The starting design was a 119-residue nanobody set against a DUF302 domain-containing protein from Hymenobacter coccineus, possibly just one domain of it.

Target sequence: MGLLHTTAADLPHFVLAHAKVMAMVVRAESAAGARLRPVFEQFATNRAYAGITFVWLPAADAAPAGPLLTAPFFCTFAQGQLVYSDTLTTEQQVRGVLHALHAHG

Starting nanobody: QVQLQESGGGLVQAGGSLRLSCAASGSIARFLLMGWYRQAPGKLRELVAAITSDGRTGYADSVKGRFTISRDNAKNTVYLQMNSLKAEDTAVYYCNAYVLISDGLENYWGQGTQVTVSS

Backbone model:
């Protein structure tokens, strides 16, 4: 299905509509975000992960929070529930979270 | 810290109705998504209904047309109106909310309220 662009307001729609969702929340301009976006797109087009809906969204319009980190924030959802949430900076970290979501019963 | 408190559960006959409430200790306008999940004995917790900060709703197929989620920002409360209840709706119902914080999404759960539908 490829990497879908969404917003914070629309993210819950994907969470409710799909069995497994992995979201990349891109803070403003970020070096880690720029490095990781092509990696995340590659995962989103890989047929091994066809059961996972991959989305990305900007953090700028999210709920009020303190200063955002420069690196992207990732979260995963299974059957409508938040499973994982953290800032990730390397492909190895993102792959690990993806594999855990893929294996989620 | 956010506290969520469910109320309105109980025993009801099949075909009947209940209204669940989830009161938050702070403004619910900050929540990206609030919703209701349920868990019957021996089963996984499942999403029932959810509502976004701007009022859009989503429902599990098993409850569409019977359940309605709504929110009242002035009372900091989310409601689940459950009509045409069936035995299969028997479960503990949990309120849940997601809030964006400085380094991620934060997930809050209530303690749960029992709904029992008798034949």

All structures and binding outcomes described here were computed, not measured. Numbering is sequential along each chain and follows no antibody scheme.

The nanobody straddled a target helix and the nearby strands. On the helix, its Leu33 and Thr52 rested on target Pro12, its Leu47 and Ala50 met Leu16, and its Arg56 engaged Ala9 and Asp10. On the strands, Tyr98, Leu105 and Asn107 of CDR3 covered target Cys75, Phe77 and Leu82, while framework Tyr37 and Trp109 lay against target Gln81.

## Step 1: A50S and N107H

The binder's Ala50 had touched target Leu16, and its Asn107 target Leu82. Mutating both was predicted to impair binding. No reliable pose emerged, though serine's hydroxyl may have been a poor partner for leucine.

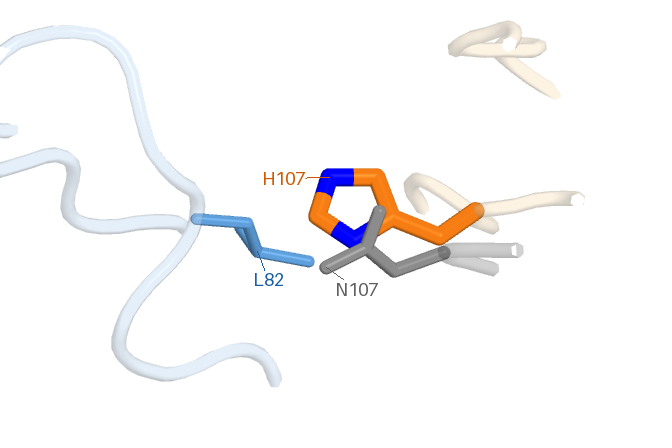
N107H is shown beside target Leu82, with the old side chain gray, the new one orange and the target residue blue. Here and below, any dashes link polar atoms that lie close in one sampled model; the description keeps to bonds found in a majority of the models.

## Step 2: L33E and R56L

The binder's Leu33 had rested on target Pro12, while its Arg56 had a salt bridge to Asp10 and a hydrogen bond to the Ala9 backbone. The pair was predicted to be harmful. The placement was uncertain, but a charge facing proline and the loss of the salt bridge were both plausible costs.

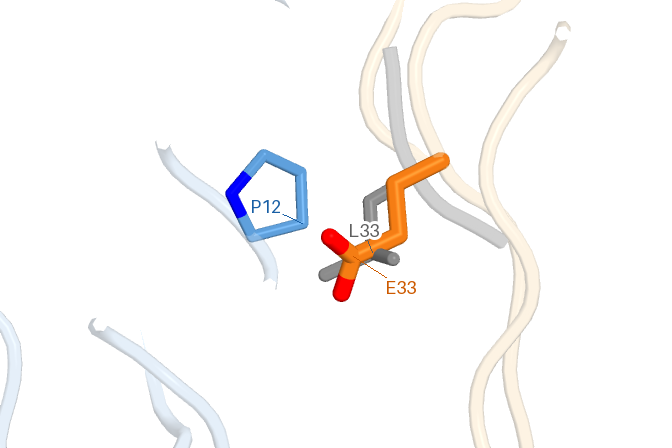
L33E is overlaid on the earlier pose, beside target Pro12.

## Step 3: L32I, D54N, R56I and Y98D

In the binder, Leu32 and Asp54 had grazed the target helix, and Arg56 had paired with target Asp10. Its Tyr98 had lain against target Phe77 and Leu82, hydrogen-bonding to the backbone of Gly80 and Leu82. These mutations were predicted to impair binding and gave no dependable pose. Aspartate probably suited the nonpolar surroundings badly, though its effect was not isolated.

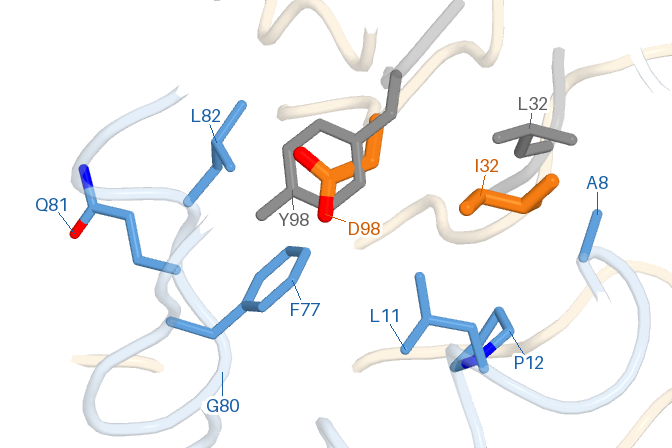
Y98D and L32I are shown with target Ala8, Pro12, Phe77 and Leu82.

## Step 4: G104V and N107L

The binder's Gly104 had brushed target Arg27, Phe73 and Ser85, and its Asn107 had met Leu82. The change was predicted to be harmful. Without a trustworthy pose, the contacts offered no explanation.

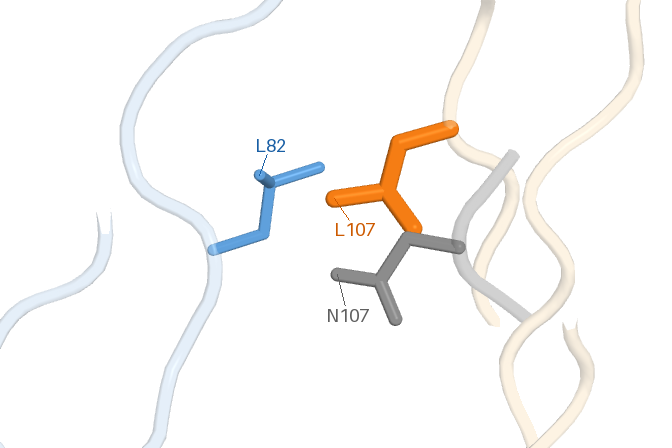
N107L is shown beside target Leu82.

## Step 5: L32I, Y98F, L100V and G104K

Of these binder residues, only Tyr98 had substantial contacts, around target Phe77, Gly80 and Leu82. The set was predicted to impair binding, and its placement was unresolved. Losing the tyrosine hydroxyl or the flexibility of glycine may have contributed.

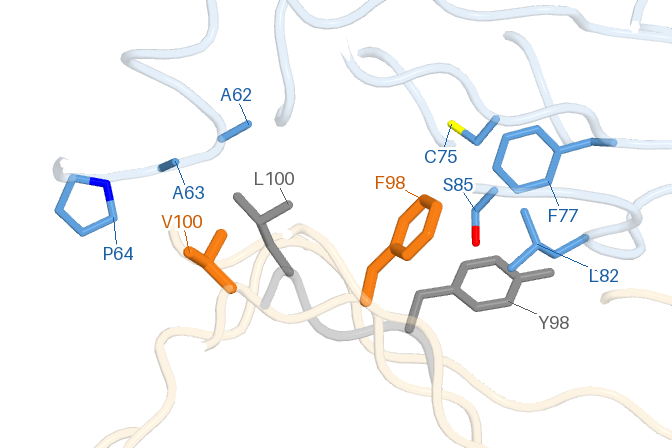
Y98F and L100V are shown with target Pro64, Cys75, Phe77 and Leu82.

## Step 6: D103L and G104A

The binder's Asp103 and Gly104 had both skimmed target Arg27 and Phe73. Replacing them was predicted to be harmful, so the starting design remained the running best. No firm pose resulted; perhaps even alanine restricted a bend that glycine allowed.

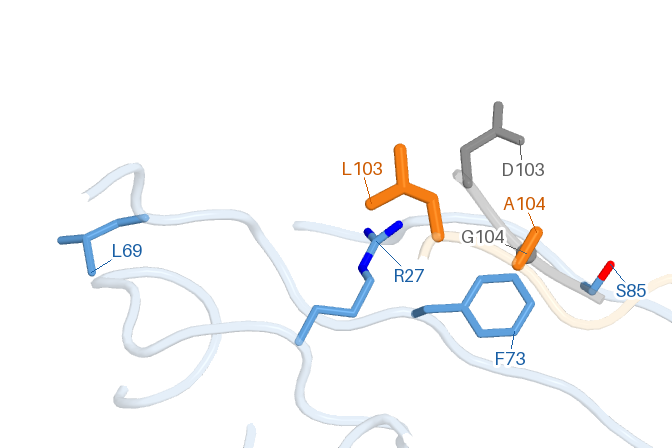
D103L and G104A are shown with target Arg27, Leu69, Phe73 and Ser85.

## Step 7: Y98W and I101S

The binder's Tyr98 had faced target Phe77, Gly80 and Leu82, whereas its Ile101 had no consistent partner. The pair was predicted to improve binding greatly and became the running best.

Trp98 gave up the tyrosine's hydrogen bonds and its contact with target Leu82, but kept Phe77 and reached Leu11 and Pro12 on the helix. Ser101 only grazed target Phe73. The binder's Leu32 settled against target Ala8, and its Leu105 lost a backbone hydrogen bond to Ser85. The larger ring probably helped by bridging nonpolar surfaces of helix and strand, although the two mutations were not tested separately.

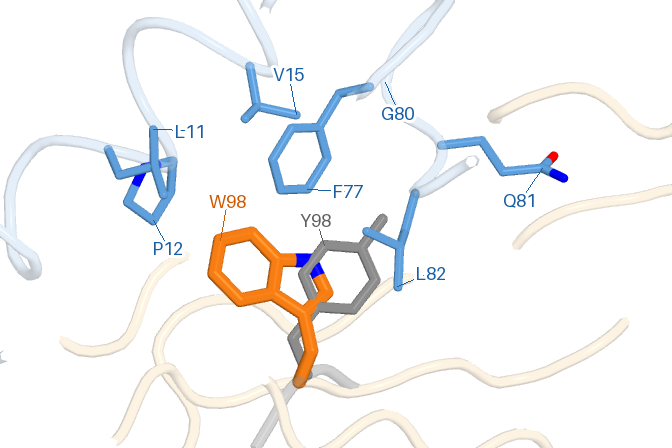
Y98W is shown with target Leu11, Pro12, Val15, Phe77 and Leu82.

## Step 8: L33F and D103G

The binder's Leu33 now lay against target Pro12 and Leu16, and its Asp103 lightly touched Arg27 and Leu69. These mutations were predicted to be helpful, and both were carried forward. The new residues kept the same partners, so the contacts did not explain the gain. Fuller packing by phenylalanine or a freer loop could have contributed.

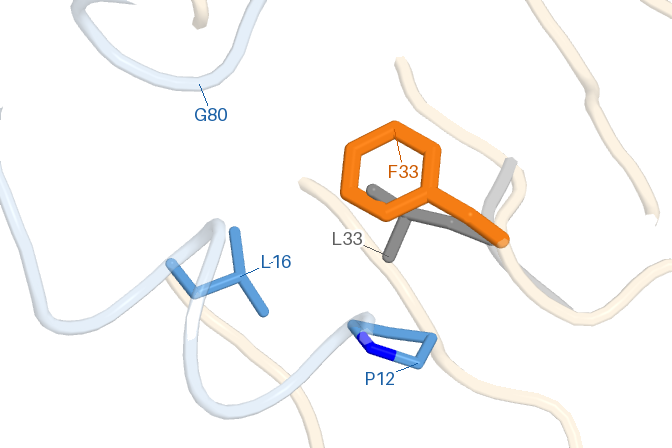
L33F is shown with target Pro12, Leu16 and Gly80.

## Step 9: G104P and L105P

The binder's Gly104 had skimmed target Arg27 and Phe73, while its Leu105 covered Cys75, Phe77 and Leu82. Two prolines were predicted to impair binding severely. Pro104 made no lasting contact, and Pro105 met target Phe73 and Ser85 instead. A stiffened loop had probably been drawn off the leucine's hydrophobic patch.

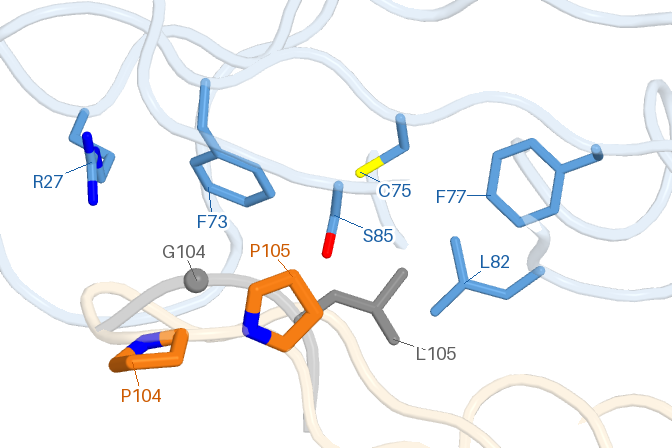
L105P and G104P are shown with target Phe73, Cys75, Phe77, Leu82 and Ser85.

## Step 10: W98R, S101Y, S102N and L105M

The binder's Trp98 had nestled among target Leu11, Pro12, Val15 and Phe77, and its Leu105 had covered the strands; the two serines touched little. The combination was predicted to be very harmful and yielded no credible pose. Placing a charge in the tryptophan's nonpolar site was a likely cause, though not an isolated one.

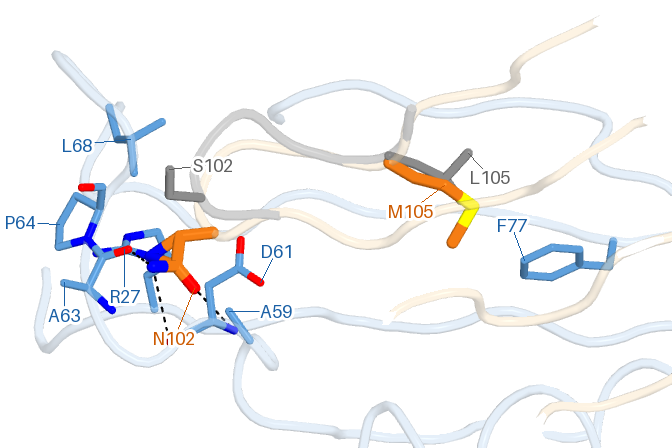
S102N and L105M are shown with target Arg27, Asp61, Pro64 and Phe77.

## Step 11: R56E and S101Q

In the running best, Arg56 hydrogen-bonded to target His13, while the binder's Ser101 had no regular partner. The mutations were predicted to impair binding sharply. The pose was uncertain, but glutamate may have been repelled by nearby target Asp10.

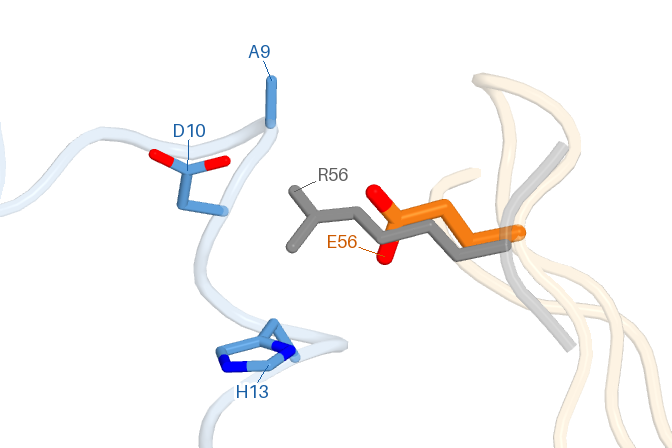
R56E is overlaid on the earlier pose, with target Ala9, Asp10 and His13.

## Step 12: G103F and G104N

Both binder glycines had made only glancing contacts around target Arg27. Their replacement was predicted to be very harmful. Phe103 packed against target Leu69 and Asn104 hydrogen-bonded to target Ser85, but the binder's Trp98 and Leu100 both lost target Leu11, and Leu100 also left Ala8 for Ala59. Gains at the edge apparently came at the expense of central packing.

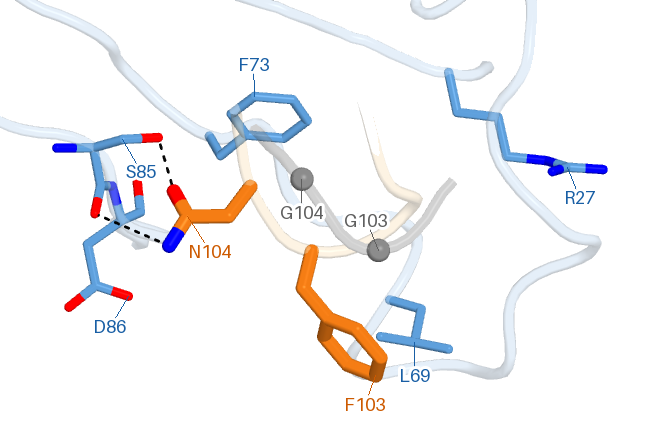
G103F and G104N are shown with target Arg27, Leu69, Phe73 and Ser85.

## Step 13: A50S and G58S

The binder's Ala50 had pressed against target Leu16, which its Gly58 just reached. The serines were predicted to impair binding greatly, with no reliable placement. As in step 1, small polar groups may have suited this leucine poorly.

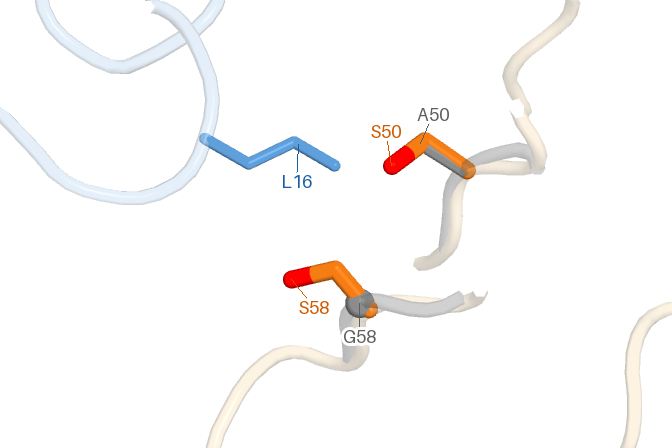
A50S and G58S are overlaid on the earlier pose, beside target Leu16.

## Step 14: L100R and S101L

The binder's Leu100 had contacted target Ala8, Leu11 and Phe73, while its Ser101 had no steady partner. This pair was predicted to be strongly harmful. No dependable pose was found, but burying arginine among those nonpolar residues would probably have been costly.

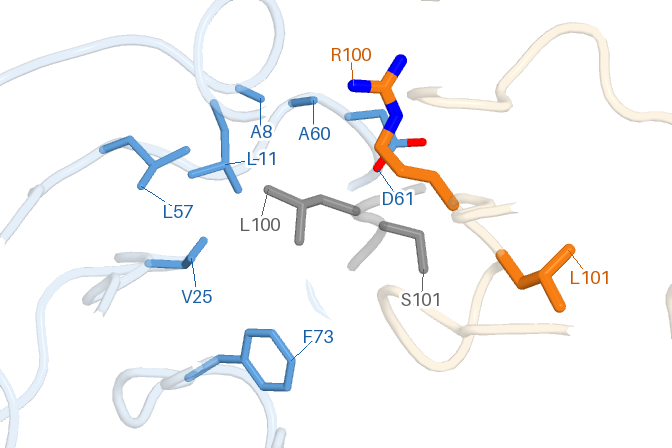
L100R and S101L are overlaid on the earlier pose, with target Ala8, Leu11, Val25, Leu57 and Phe73.

## Step 15: G103P and G104Y

The binder's Gly103 had brushed target Arg27 and Leu69, and its Gly104 had brushed Arg27 and Phe73. The change was predicted to impair binding badly and left the pose unresolved. The loop may not have accommodated a rigid residue followed by a bulky one.

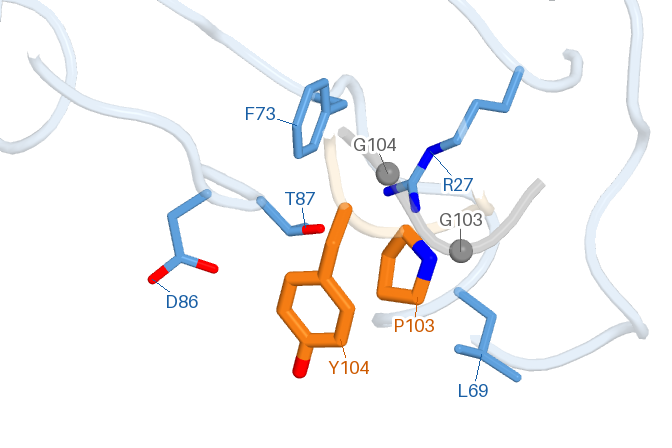
G103P and G104Y are shown with target Arg27, Leu69 and Phe73.

## Step 16: W98F and S101L

The binder's Trp98 had linked target Leu11, Pro12 and Val15 with Phe77; its Ser101 had no stable contact. The mutations were predicted to be very harmful. Phe98 reached only target Phe77 and Leu82, Leu101 grazed target Ala63, and the binder's Leu100 lost Leu11. Like the original tyrosine, phenylalanine seemed too small to span helix and strand, though S101L may have shared the cost.

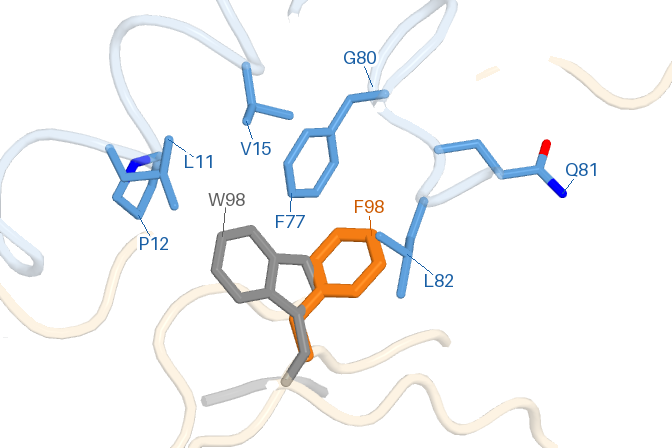
W98F is shown with target Leu11, Pro12, Val15, Phe77 and Leu82.

## Step 17: L32N, F33L, G58H and L105I

The binder's Leu32 had touched target Ala8, its Phe33 had covered Pro12 and Leu16, and its Gly58 had skimmed Leu16. Its Leu105 lay on target Cys75, Phe77 and Leu82. The set was predicted to improve binding and became the running best.

Asn32 hydrogen-bonded to the backbone of target Ala8, and His58 packed against target Leu16, while the binder's Leu33 and Ile105 kept their predecessors' partners. Framework Tyr37, Arg45 and Leu47 gained contacts with target Gly80, Gln81 and Leu16, respectively, although the binder's Thr52 lost Pro12 and its Arg56 lost His13. Better coverage of Leu16 and the new hydrogen bonds plausibly helped, but no single mutation could be credited.

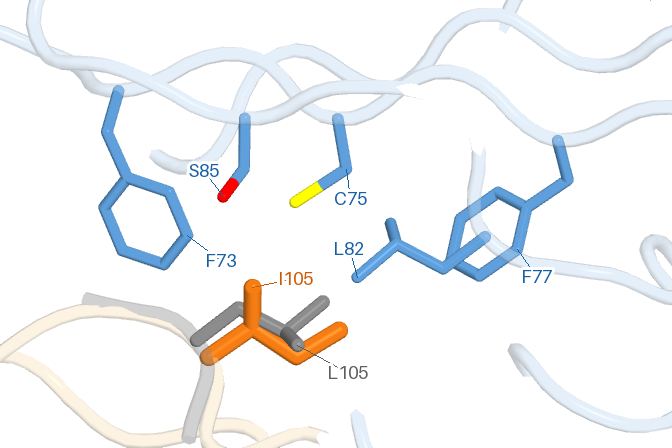
L105I is shown with target Cys75, Phe77 and Leu82.

## Step 18: N32K, R56K, H58W and G103S

The binder's Asn32 had bonded to target Ala8, its Arg56 had paired with Asp10, its His58 had met Leu16, and its Gly103 had grazed Arg27. The combination was predicted to be highly harmful.

Lys32 formed a salt bridge with target Asp61, Lys56 lay on target His13 without bridging to Asp10, and the other two positions kept their partners. The binder lost Tyr37 packing against target Gly80, along with backbone hydrogen bonds from its Arg45 to Gln81 and its Ser102 to Asp61. The new salt bridge apparently could not repay those losses.

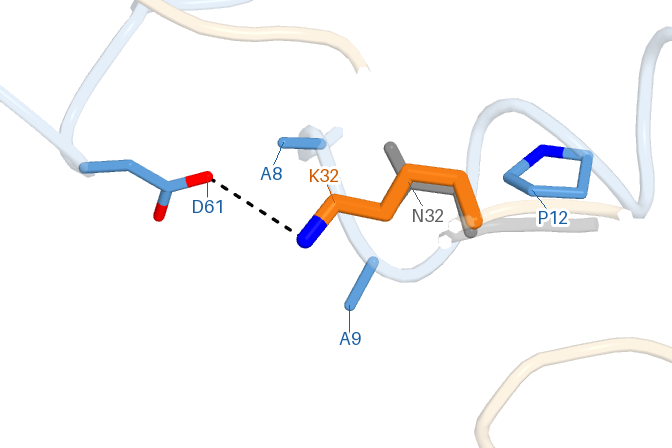
N32K is shown with target Ala8, Ala9, Pro12 and Asp61.

## Step 19: N32I, R56A, H58Y and S102I

The binder's Asn32, Arg56 and His58 had engaged target Ala8, Asp10 and Leu16, and its Ser102 had hydrogen-bonded to target Arg27, Asp61 and Ala62. These mutations were predicted to impair binding greatly and were not kept.

The pose shifted. Tyr58 reached target His13 as well as Leu16, but the binder's Ile32 and Ala56 touched little. Ile102 kept the backbone bond to target Arg27 and met Leu69, while the binder's Ala50, Trp98 and Leu100 lost target Leu16, Leu11 and Val25, respectively. Removing several polar anchors together probably let the nanobody slip.

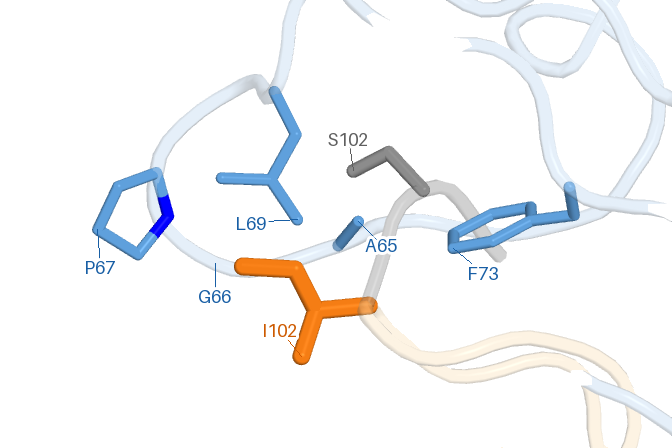
S102I is shown with target Pro67, Leu69 and Phe73, with the old binder overlaid on the new pose.

## What the target wanted

The best design came from step 17 and was predicted to bind far better than the start. It carried L32N, G58H, Y98W, I101S, D103G and L105I, with position 33 back at leucine.

Final nanobody: QVQLQESGGGLVQAGGSLRLSCAASGSIARFNLMGWYRQAPGKLRELVAAITSDGRTHYADSVKGRFTISRDNAKNTVYLQMNSLKAEDTAVYYCNAWVLSSGGIENYWGQGTQVTVSS

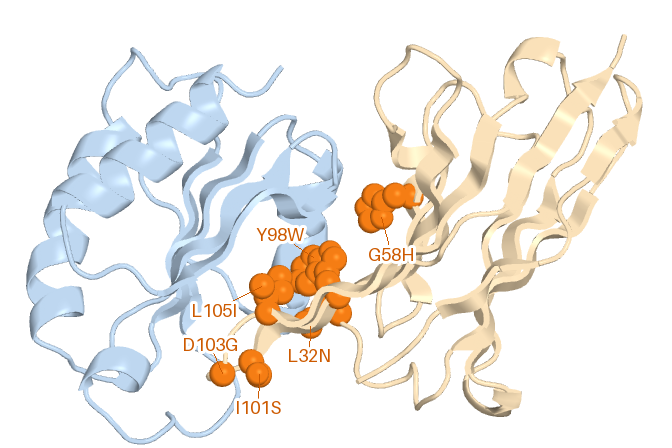
The whole final complex is shown with the target pale blue, the binder pale orange and the side chains that differ from the start as orange spheres.

The predictions favored a hydrophobic CDR3 core: tryptophan at 98 spanning target Leu11, Pro12, Val15 and Phe77, leucine at 100 against target Val25, Leu57 and Phe73, and isoleucine or leucine at 105 over target Cys75, Phe77 and Leu82. Along the helix, they favored leucine or phenylalanine at binder position 33 on target Pro12, with the binder's Leu47, Ala50 and His58 around Leu16.

Polar anchors surrounded this core in the favored design, joining the binder's Asn32 to the target Ala8 backbone, its Arg56 to Asp10, and its Ser102 to Arg27, Asp61 and Ala62. Framework Tyr37, Arg45 and Trp109 held target Gln81, and the binder's Asn107 rested on Leu82.

The predictions argued against charges at binder positions 33, 98 and 100, a smaller ring at 98, serine at 50, and proline at 103 to 105. Every variant that replaced the binder's Arg56, Gly104 or Asn107 also fared worse. Because mutations always came in groups, these preferences remained inferences, each worth testing alone.